The target is mitogen-activated protein kinase 13.

Target sequence: MSFIRKKGFYKQDVNKTAWELPKTYASPTHIGSGAYGAVCSAIDKRSGEKVAIKKLSRPFQSEIFAKRAYRELRLLKHMQHENVIGLLDVFTSASSPRNFQDFYLVMPFMQTDLQKIMGMEFSEDKIQYLVYQMLKGLKYIHSAGIVHRDLKPGNLAVNEDCELKILDFGLARHADPEMTGYVVTRWYRAPEVILNWMHYNQTVDIWSVGCIMAEMLTGKTLFKGKDYLDQLTQIFKVTGVPGADFVQKLKDKSAKSYIQSLPQTPKKDFTQLFPHASPQATDLLEKILELDVDKRLTAAQALAHPFFEPFRDPEEETEASQPFDDSLEHKKLTVDEWKQHIYKEIMNFSPIARKDSRRQSSMKLQ

Starting minibinder sequence: MEKEDLLDVIRKIMKKYGDKDEAFLEKAESEEDPILIYLFTLELLVKHGVDPDDFEDFFELFEKYSQ

Backbone model:
Amino acid sequence: MSFIRKKGFYKQDVNKTAWELPKTYASPTHIGSGAYGAVCSAIDKRSGEKVAIKKLSRPFQSEIFAKRAYRELRLLKHMQHENVIGLLDVFTSASSPRNFQDFYLVMPFMQTDLQKIMGMEFSEDKIQYLVYQMLKGLKYIHSAGIVHRDLKPGNLAVNEDCELKILDFGLARHADPEMTGYVVTRWYRAPEVILNWMHYNQTVDIWSVGCIMAEMLTGKTLFKGKDYLDQLTQIFKVTGVPGADFVQKLKDKSAKSYIQSLPQTPKKDFTQLFPHASPQATDLLEKILELDVDKRLTAAQALAHPFFEPFRDPEEETEASQPFDDSLEHKKLTVDEWKQHIYKEIMNFSPIARKDSRRQSSMKLQ
Amino acid sequence: MEKEDLLDVIRKIMKKYGDKDEAFLEKAESEEDPILIYLFTLELLVKHGVDPDDFEDFFELFEKYSQ
Repeated sequence: MSFIRKKGFYKQDVNKTAWELPKTYASPTHIGSGAYGAVCSAIDKRSGEKVAIKKLSRPFQSEIFAKRAYRELRLLKHMQHENVIGLLDVFTSASSPRNFQDFYLVMPFMQTDLQKIMGMEFSEDKIQYLVYQMLKGLKYIHSAGIVHRDLKPGNLAVNEDCELKILDFGLARHADPEMTGYVVTRWYRAPEVILNWMHYNQTVDIWSVGCIMAEMLTGKTLFKGKDYLDQLTQIFKVTGVPGADFVQKLKDKSAKSYIQSLPQTPKKDFTQLFPHASPQATDLLEKILELDVDKRLTAAQALAHPFFEPFRDPEEETEASQPFDDSLEHKKLTVDEWKQHIYKEIMNFSPIARKDSRRQSSMKLQ
Repeated sequence: MEKEDLLDVIRKIMKKYGDKDEAFLEKAESEEDPILIYLFTLELLVKHGVDPDDFEDFFELFEKYSQ
């Protein structure tokens, strides 16, 4: 007895893996693979535009994988901002939850990411524009109650027009073991994430922006720790050893003792660290690479900094209309329960609403 | 934090994920400073892609050492 395929779907092998796609997506071409799935490019026949399609690989093999798949789908469905990756479509060829095995996420095609181009020389106007877009995206994400926690150059997609989108946000990520020793999350991680586990706020993402901005200015990773101890050592060489304000916010006695045992060192002069940066760039870096989380700028505060004056448009600095509801993620569900929730989220997907206005970028990445 | 509690967490992580890096374990066991063993525990969690929200059982030890 053969199973009936969903109407309007076709099968094609993409890099030796079977893909089942709606006929509206043509010419699927392999782009890449990872632990969490494979990605192809395709042409959306309705718009003529190129898209990226991610096939989620075996998401129901465990409760952990199913929960991660649910979170990724829910986060992508929630994101409606020009500087945050969003969901164009989601589909499965399955006709019911019983035969539901795989599903596919359709996203805008992005030509590259900041990690791949970090070796280029960035003029200050490109740094202004790219960092401005990071902060617009973060303002939106944070207003929804979401913390990215893993912001790094590889999670920042960029196109030829220097337009930027934040990827892989929220709890949908893990450090990939193959990334250890290359571009790793710890280089961009705020020191309170390391030392005050589970007691950090949204400004951990602002610290990461500071690390990325510094790297674009100098061409070098700012805090390139070989491990977390070396990471903290490199941070404190620049910021100085934390004072009482930082120590009193730590929960762990061993972490407090560690900080208190360090030789006193002063904060370095950022004009000497970044001698080719404008005064406004160094002033911004000092305010976002700030150890005191209560003094570190929020995304909204950073957007108001004079460094962004050439690009600032408050009408584009929007907030989420609804907070992100993660209440289900606090429950212990079976794989079948997660599968049912994911299937419902796929079936109730609504396409992205039409944009109200368009701003044309004249900046080119090259 | 107590050294032996942290080492027990490290051993549980290594067993759960089938990690057989004996050199890592020996390095952690030889370390005297609890903060360094804590940082080794974090590196091990990162190595295995461990999300804090998925490790409620493993983070009960942080509550023991919180003030």

All structures and binding effects described here come from computation, not from measurement.

In the event of the binder mutation S66E, predicted affinity for the target stays about where it is. Ser66, in helix 4, only grazes the target's Lys251, whereas the longer glutamate lies against the target's His199 and hydrogen-bonds to it. The new bond may do little more than repay the cost of taking a carboxylate out of water. The starting sequence remains the working design.

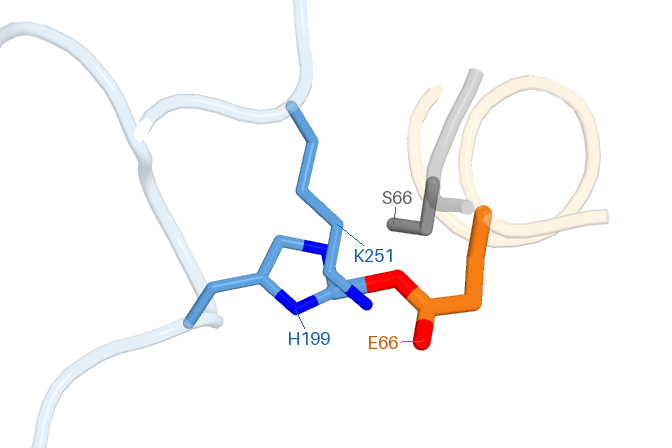
S66E near target His199 and Lys251, with the old binder laid onto the new pose, the old side chain in gray, the new one in orange and target residues in blue. These views use one predicted model apiece and draw its polar contacts as dashes; the text counts only contacts that most of the models share.

Binding is next examined for the variant with L39I and L42A, and the predicted result is a large loss relative to the working design. Both leucines lie in helix 3, Leu39 against the target's Tyr228 and Leu229, and Leu42 against its Trp197 and Tyr228. The variant cannot be placed reliably on the target, so its contacts are unknown. Moving the branch point of one side chain and truncating the other plausibly spoils a close hydrophobic fit, though their effects cannot be separated. Both leucines stay.

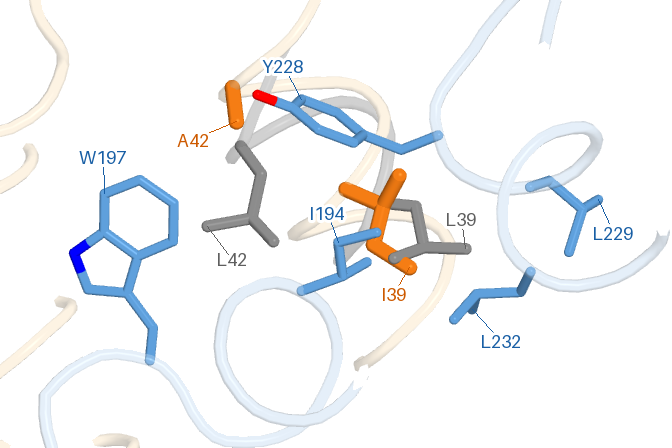
L39I and L42A with target Ile194, Trp197, Tyr228, Leu229 and Leu232.

The computed outcome of L36Y with D51Y is a complex of about the same stability. In helix 3, Tyr36 keeps the leucine's contact with target Leu229 and also reaches Tyr258. In the following loop, Tyr51 rests against target Arg149 and Arg173, where the aspartate forms salt bridges, and the bridge from binder Asp54 to target Arg68 disappears. Added packing may offset the lost ion pairs. Neither mutation is kept.

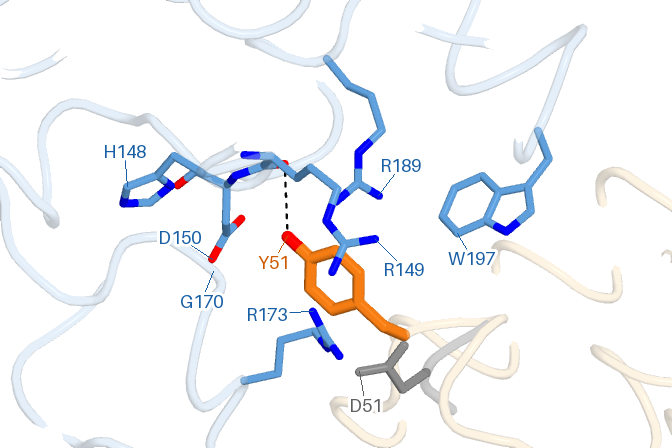
D51Y among target residues including Arg149, Asp150, Arg173 and Trp197.

With D33N, affinity for the target is expected to increase. Asp33, in the loop before helix 3, has no lasting contact with the target, while asparagine brushes its Ser254 and Tyr258. The binder shifts, bringing its Leu36 against target Tyr258. Since the asparagine's own contacts are so light, the benefit may be indirect, with removal of the charge letting the start of the helix settle more closely. This becomes the working design.

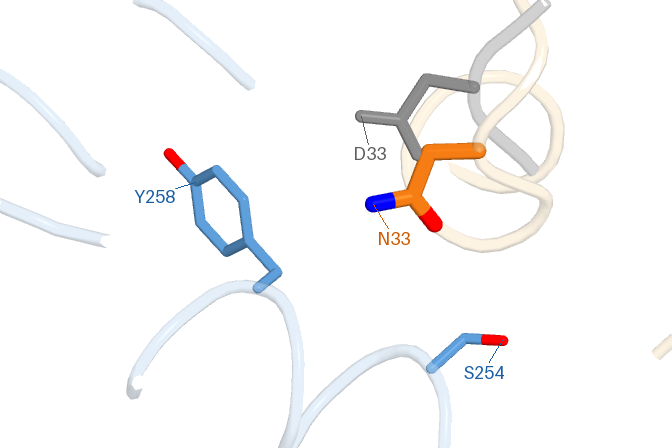
D33N beside target Ser254 and Tyr258.

For the design combining I35F and V46E, modelled binding shows a gain over the working design. Both positions are in helix 3. Ile35 sits among the target's Leu195, Ser254, Ala255 and Tyr258; phenylalanine keeps these neighbors and extends to Leu232, which suggests a better-filled, largely nonpolar pocket. Val46 has no regular partner, but Glu46 forms a salt bridge with target Arg186. As the binder repositions, its Glu43 gives up that arginine and approaches the like-charged target Asp227, and its Leu36 leaves target Tyr258. Either mutation could be responsible, and both are carried forward.

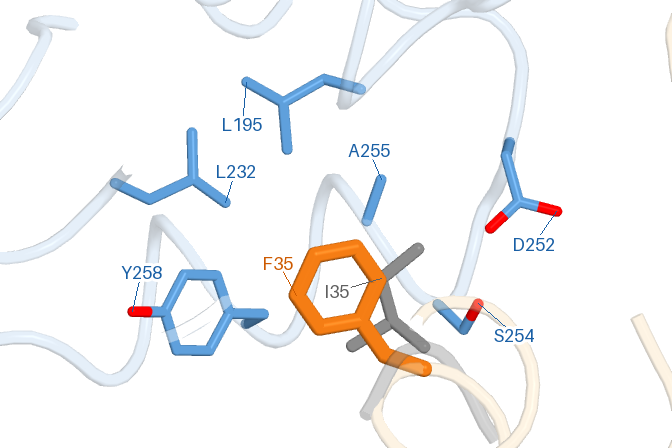
I35F with target Leu195, Leu232, Ser254, Ala255 and Tyr258.

The predicted outcome of L42Y with D53Q is a less stable complex. Tyr42 meets the same target residues as leucine, Trp197 and Tyr228, but is bulkier and more polar. The binder's loop residue Asp53 forms a salt bridge with target Arg149 and a hydrogen bond with Trp197; glutamine loses both and simply lies against target Trp197 and Met198. Binder Asp54 also parts from target Arg68. These polar losses may outweigh the gains elsewhere, which include a bridge from binder Glu46 to target Arg189, although the tyrosine could share the blame. The working design is unchanged.

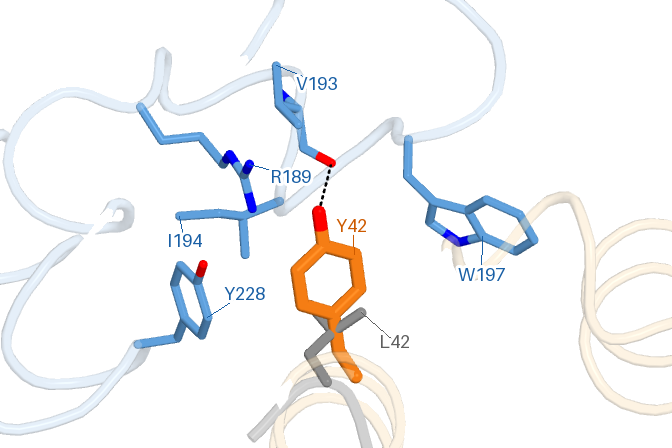
L42Y with target Arg189, Val193, Ile194, Trp197 and Tyr228.

In the event of D51E, computed affinity holds roughly steady. Asp51 now pairs with target Arg149, and the longer glutamate reaches Arg173 and Arg189 as well. It also comes close to the target's Asp150, so repulsion and the cost of ordering a flexible side chain may cancel the extra salt bridges. The mutation is set aside.

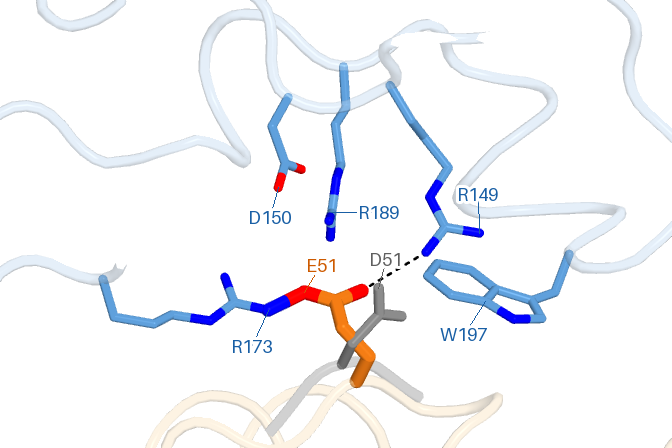
D51E with target Arg149, Asp150, Arg173, Arg189 and Trp197.

When the S66Q variant is examined for binding, the prediction is parity with the working design. Serine skims the target's His199 and Lys251, while glutamine settles against His199, and binder Glu46 gains a contact with target Tyr228. As with glutamate at position 66, closer contact at this end of the binder seems to be worth little. Serine is retained.

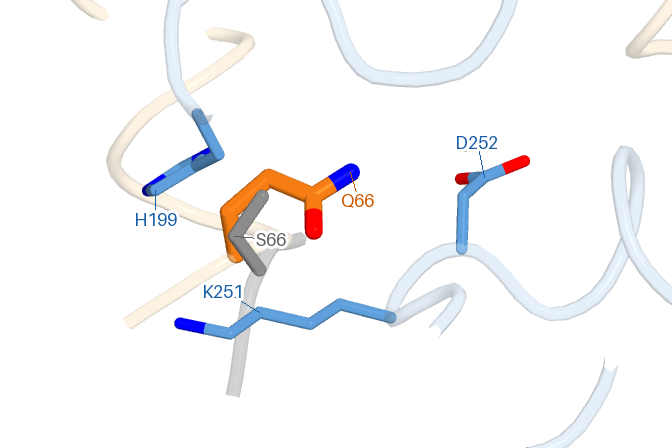
S66Q near target His199, Lys251 and Asp252.

Together, K16Q and E56A leave the predicted stability of the complex essentially unchanged. Position 16, in helix 1, makes no sustained contact with the target as either lysine or glutamine. In helix 4, alanine removes the salt bridge from Glu56 to target Lys332 and puts nothing in its place. That bridge appears dispensable, as ion pairs often are when water can solvate both partners. Neither mutation is adopted.

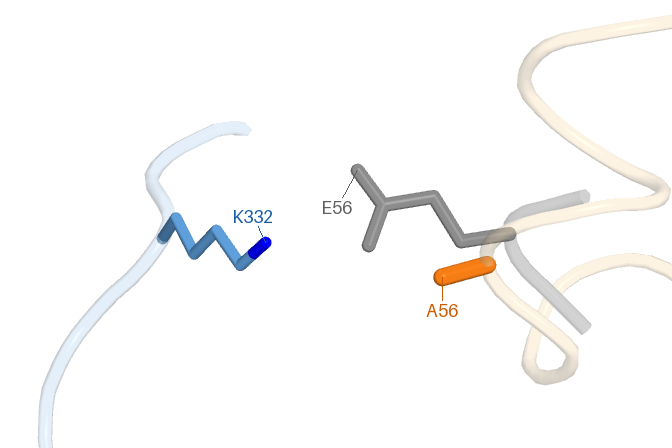
E56A and target Lys332.

With F35Y and F59K, affinity is expected to fall sharply. Tyr35 has the same neighbors as phenylalanine, including target Leu195 and Leu232, and Lys59 in helix 4 still lies against target Met198. Elsewhere, binder Leu36 regains target Tyr258, and binder Asp54 loses its bridge to target Arg68. These modest changes hardly explain so large a drop. A likely cause is the cost of burying a hydroxyl or a charge against nonpolar surface, at either site or both. The two phenylalanines remain in the working design.

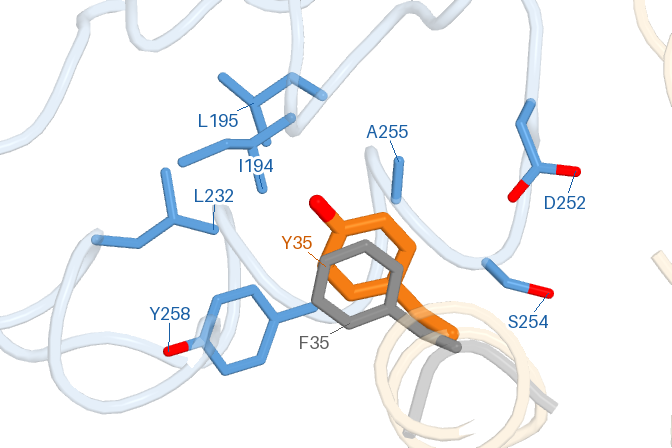
F35Y among target residues including Leu195, Leu232, Ala255 and Tyr258.

Binding of the E43S variant is computed to improve on the working design. Glu43, in helix 3, lies against target Tyr228 and hydrogen-bonds to its backbone, but holds a negative charge near target Asp227. Serine preserves the hydrogen bond with a short, neutral side chain. Around the start of the helix, binder Asn33 now bonds to the backbone of target Ser254, Pro34 rests on that serine, and Leu36 meets target Tyr258. Reduced bulk, relief of repulsion or both may allow this closer seating. The mutation is kept.

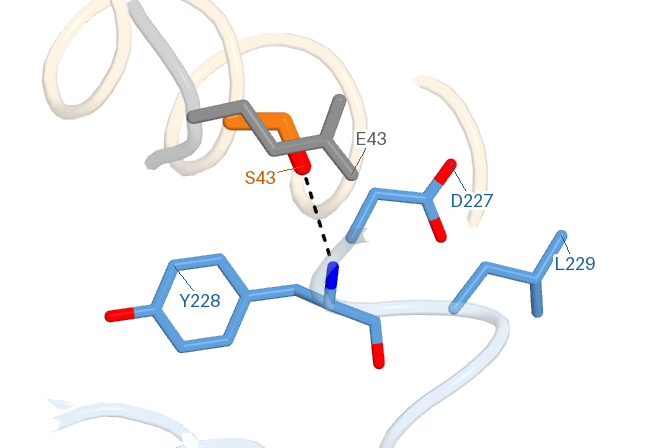
E43S beside target Asp227, Tyr228 and Leu229.

The modelled outcome of S43D with F59M is a more stable complex. Asp43 keeps the backbone hydrogen bond and fits against target Asp227 and Tyr228, even though it restores the like charge. This suggests that the glutamate's drawback may be its length as much as its charge. Met59, flexible and nonpolar, retains the phenylalanine's contact with target Met198 and adds Trp197. Some packing lapses elsewhere, including that of binder Leu39 on target Leu232. Both mutations enter the working design, and the gain cannot be assigned to either alone.

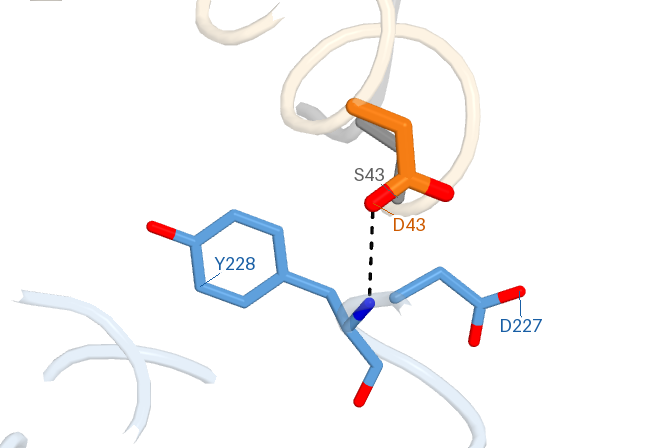
S43D beside target Asp227 and Tyr228.

In the event of D51H, D57E and F62M together, predicted affinity increases. Asp51 pairs with target Arg149 but sits near the like-charged Asp150. Histidine gives up that salt bridge, hydrogen-bonds to target Asp150 and Arg173, and lies against the latter; a ring that can both donate and accept hydrogen bonds may suit this patch of mixed charge. In helix 4, position 57 has no persistent target contact before or after, and Met62 touches target Trp197 and Met198 just as phenylalanine does. The binder's Tyr38 and Phe58 also close onto target Trp197, and its Met1 onto target Asp252. All three mutations are carried forward, their separate contributions unresolved.

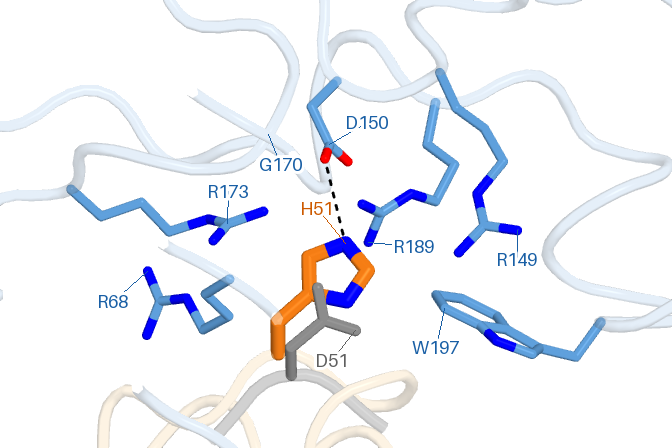
D51H among target residues including Arg149, Asp150, Arg173 and Arg189.

For the E56R variant, the computed result is a loss of binding relative to the working design. Glu56 at this point only brushes target Lys332, and arginine makes similarly faint contact with target Met198. Farther away, binder Phe35 loses its backbone hydrogen bond to target Ser254 and Tyr38 its packing against target Ile194, although binder Asp54 gains a bridge to target Arg173. Since alanine at position 56 appears tolerated, the cost probably comes from arginine's positive charge or bulk more than from the missing acid. Glu56 stays.

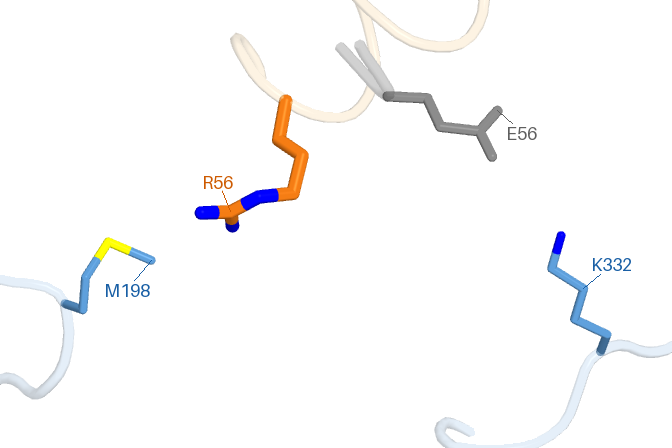
E56R with target Met198 and Lys332.

The predicted outcome of D43K with E60Q is a destabilized complex. Lys43 replaces the repulsion from target Asp227 with a salt bridge, but forfeits the hydrogen bond and packing with target Tyr228. Position 60, in helix 4, has no stable target contact in either form, making the lysine the likelier cause. Glutamate, serine and aspartate can all accept a hydrogen bond from a backbone amide, whereas lysine cannot, and that bond seems to matter more than charge pairing. Neither mutation is kept.

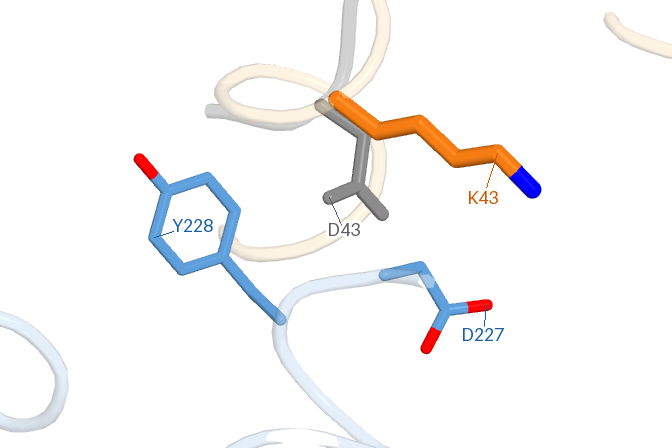
D43K beside target Asp227 and Tyr228.

The best design of the series carries D33N, I35F, E43D, V46E, D51H, D57E, F59M and F62M. It is predicted to bind far better than the starting sequence, and its interface is modelled with confidence.

Final sequence: MEKEDLLDVIRKIMKKYGDKDEAFLEKAESEENPFLIYLFTLDLLEKHGVHPDDFEEFMELMEKYSQ

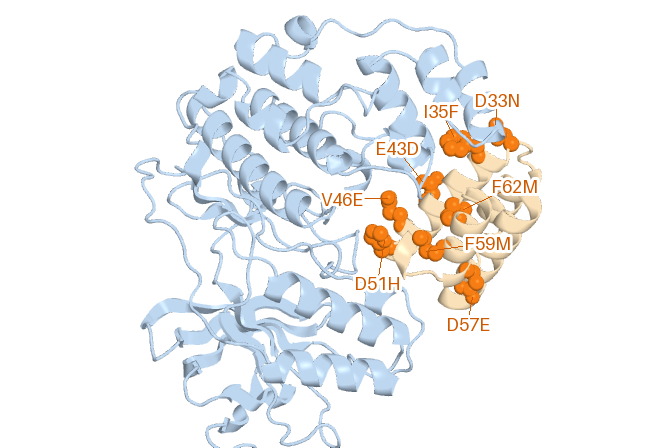
The whole final complex, with the target in pale blue, the binder in pale orange and the side chains that differ from the start as orange spheres.

The predictions favor a binder built around a closely fitted hydrophobic face on helix 3. Phe35 occupies the pocket lined by target Leu195, Leu232, Ala255 and Tyr258. Leucines at 36, 39 and 42 cover target Leu229, Tyr228 and Trp197, and Tyr38 bonds to the backbone of target Ile194. Helix 4 extends this face over the target's Trp197 and Met198 with nonpolar side chains, Phe58, Met59 and Met62 in the best design.

Around that core, the favored polar residues are a neutral asparagine at 33 and a short hydrogen-bond acceptor at 43 for the backbone of target Tyr228. With less certainty about their individual worth, Glu46, Asp53 and Asp54 pair with target Arg186, Arg149 and Arg68 respectively, and His51 links target Asp150 and Arg173. Extra salt bridges at 51 and longer polar side chains at 66 bring no predicted advantage.

Arginine at 56 is best avoided. So, on the evidence of paired mutations, are reshaping the leucines at 39 and 42, adding polarity at 35 or charge at 59, removing the acid at 53, and trading the backbone hydrogen bond at 43 for a salt bridge.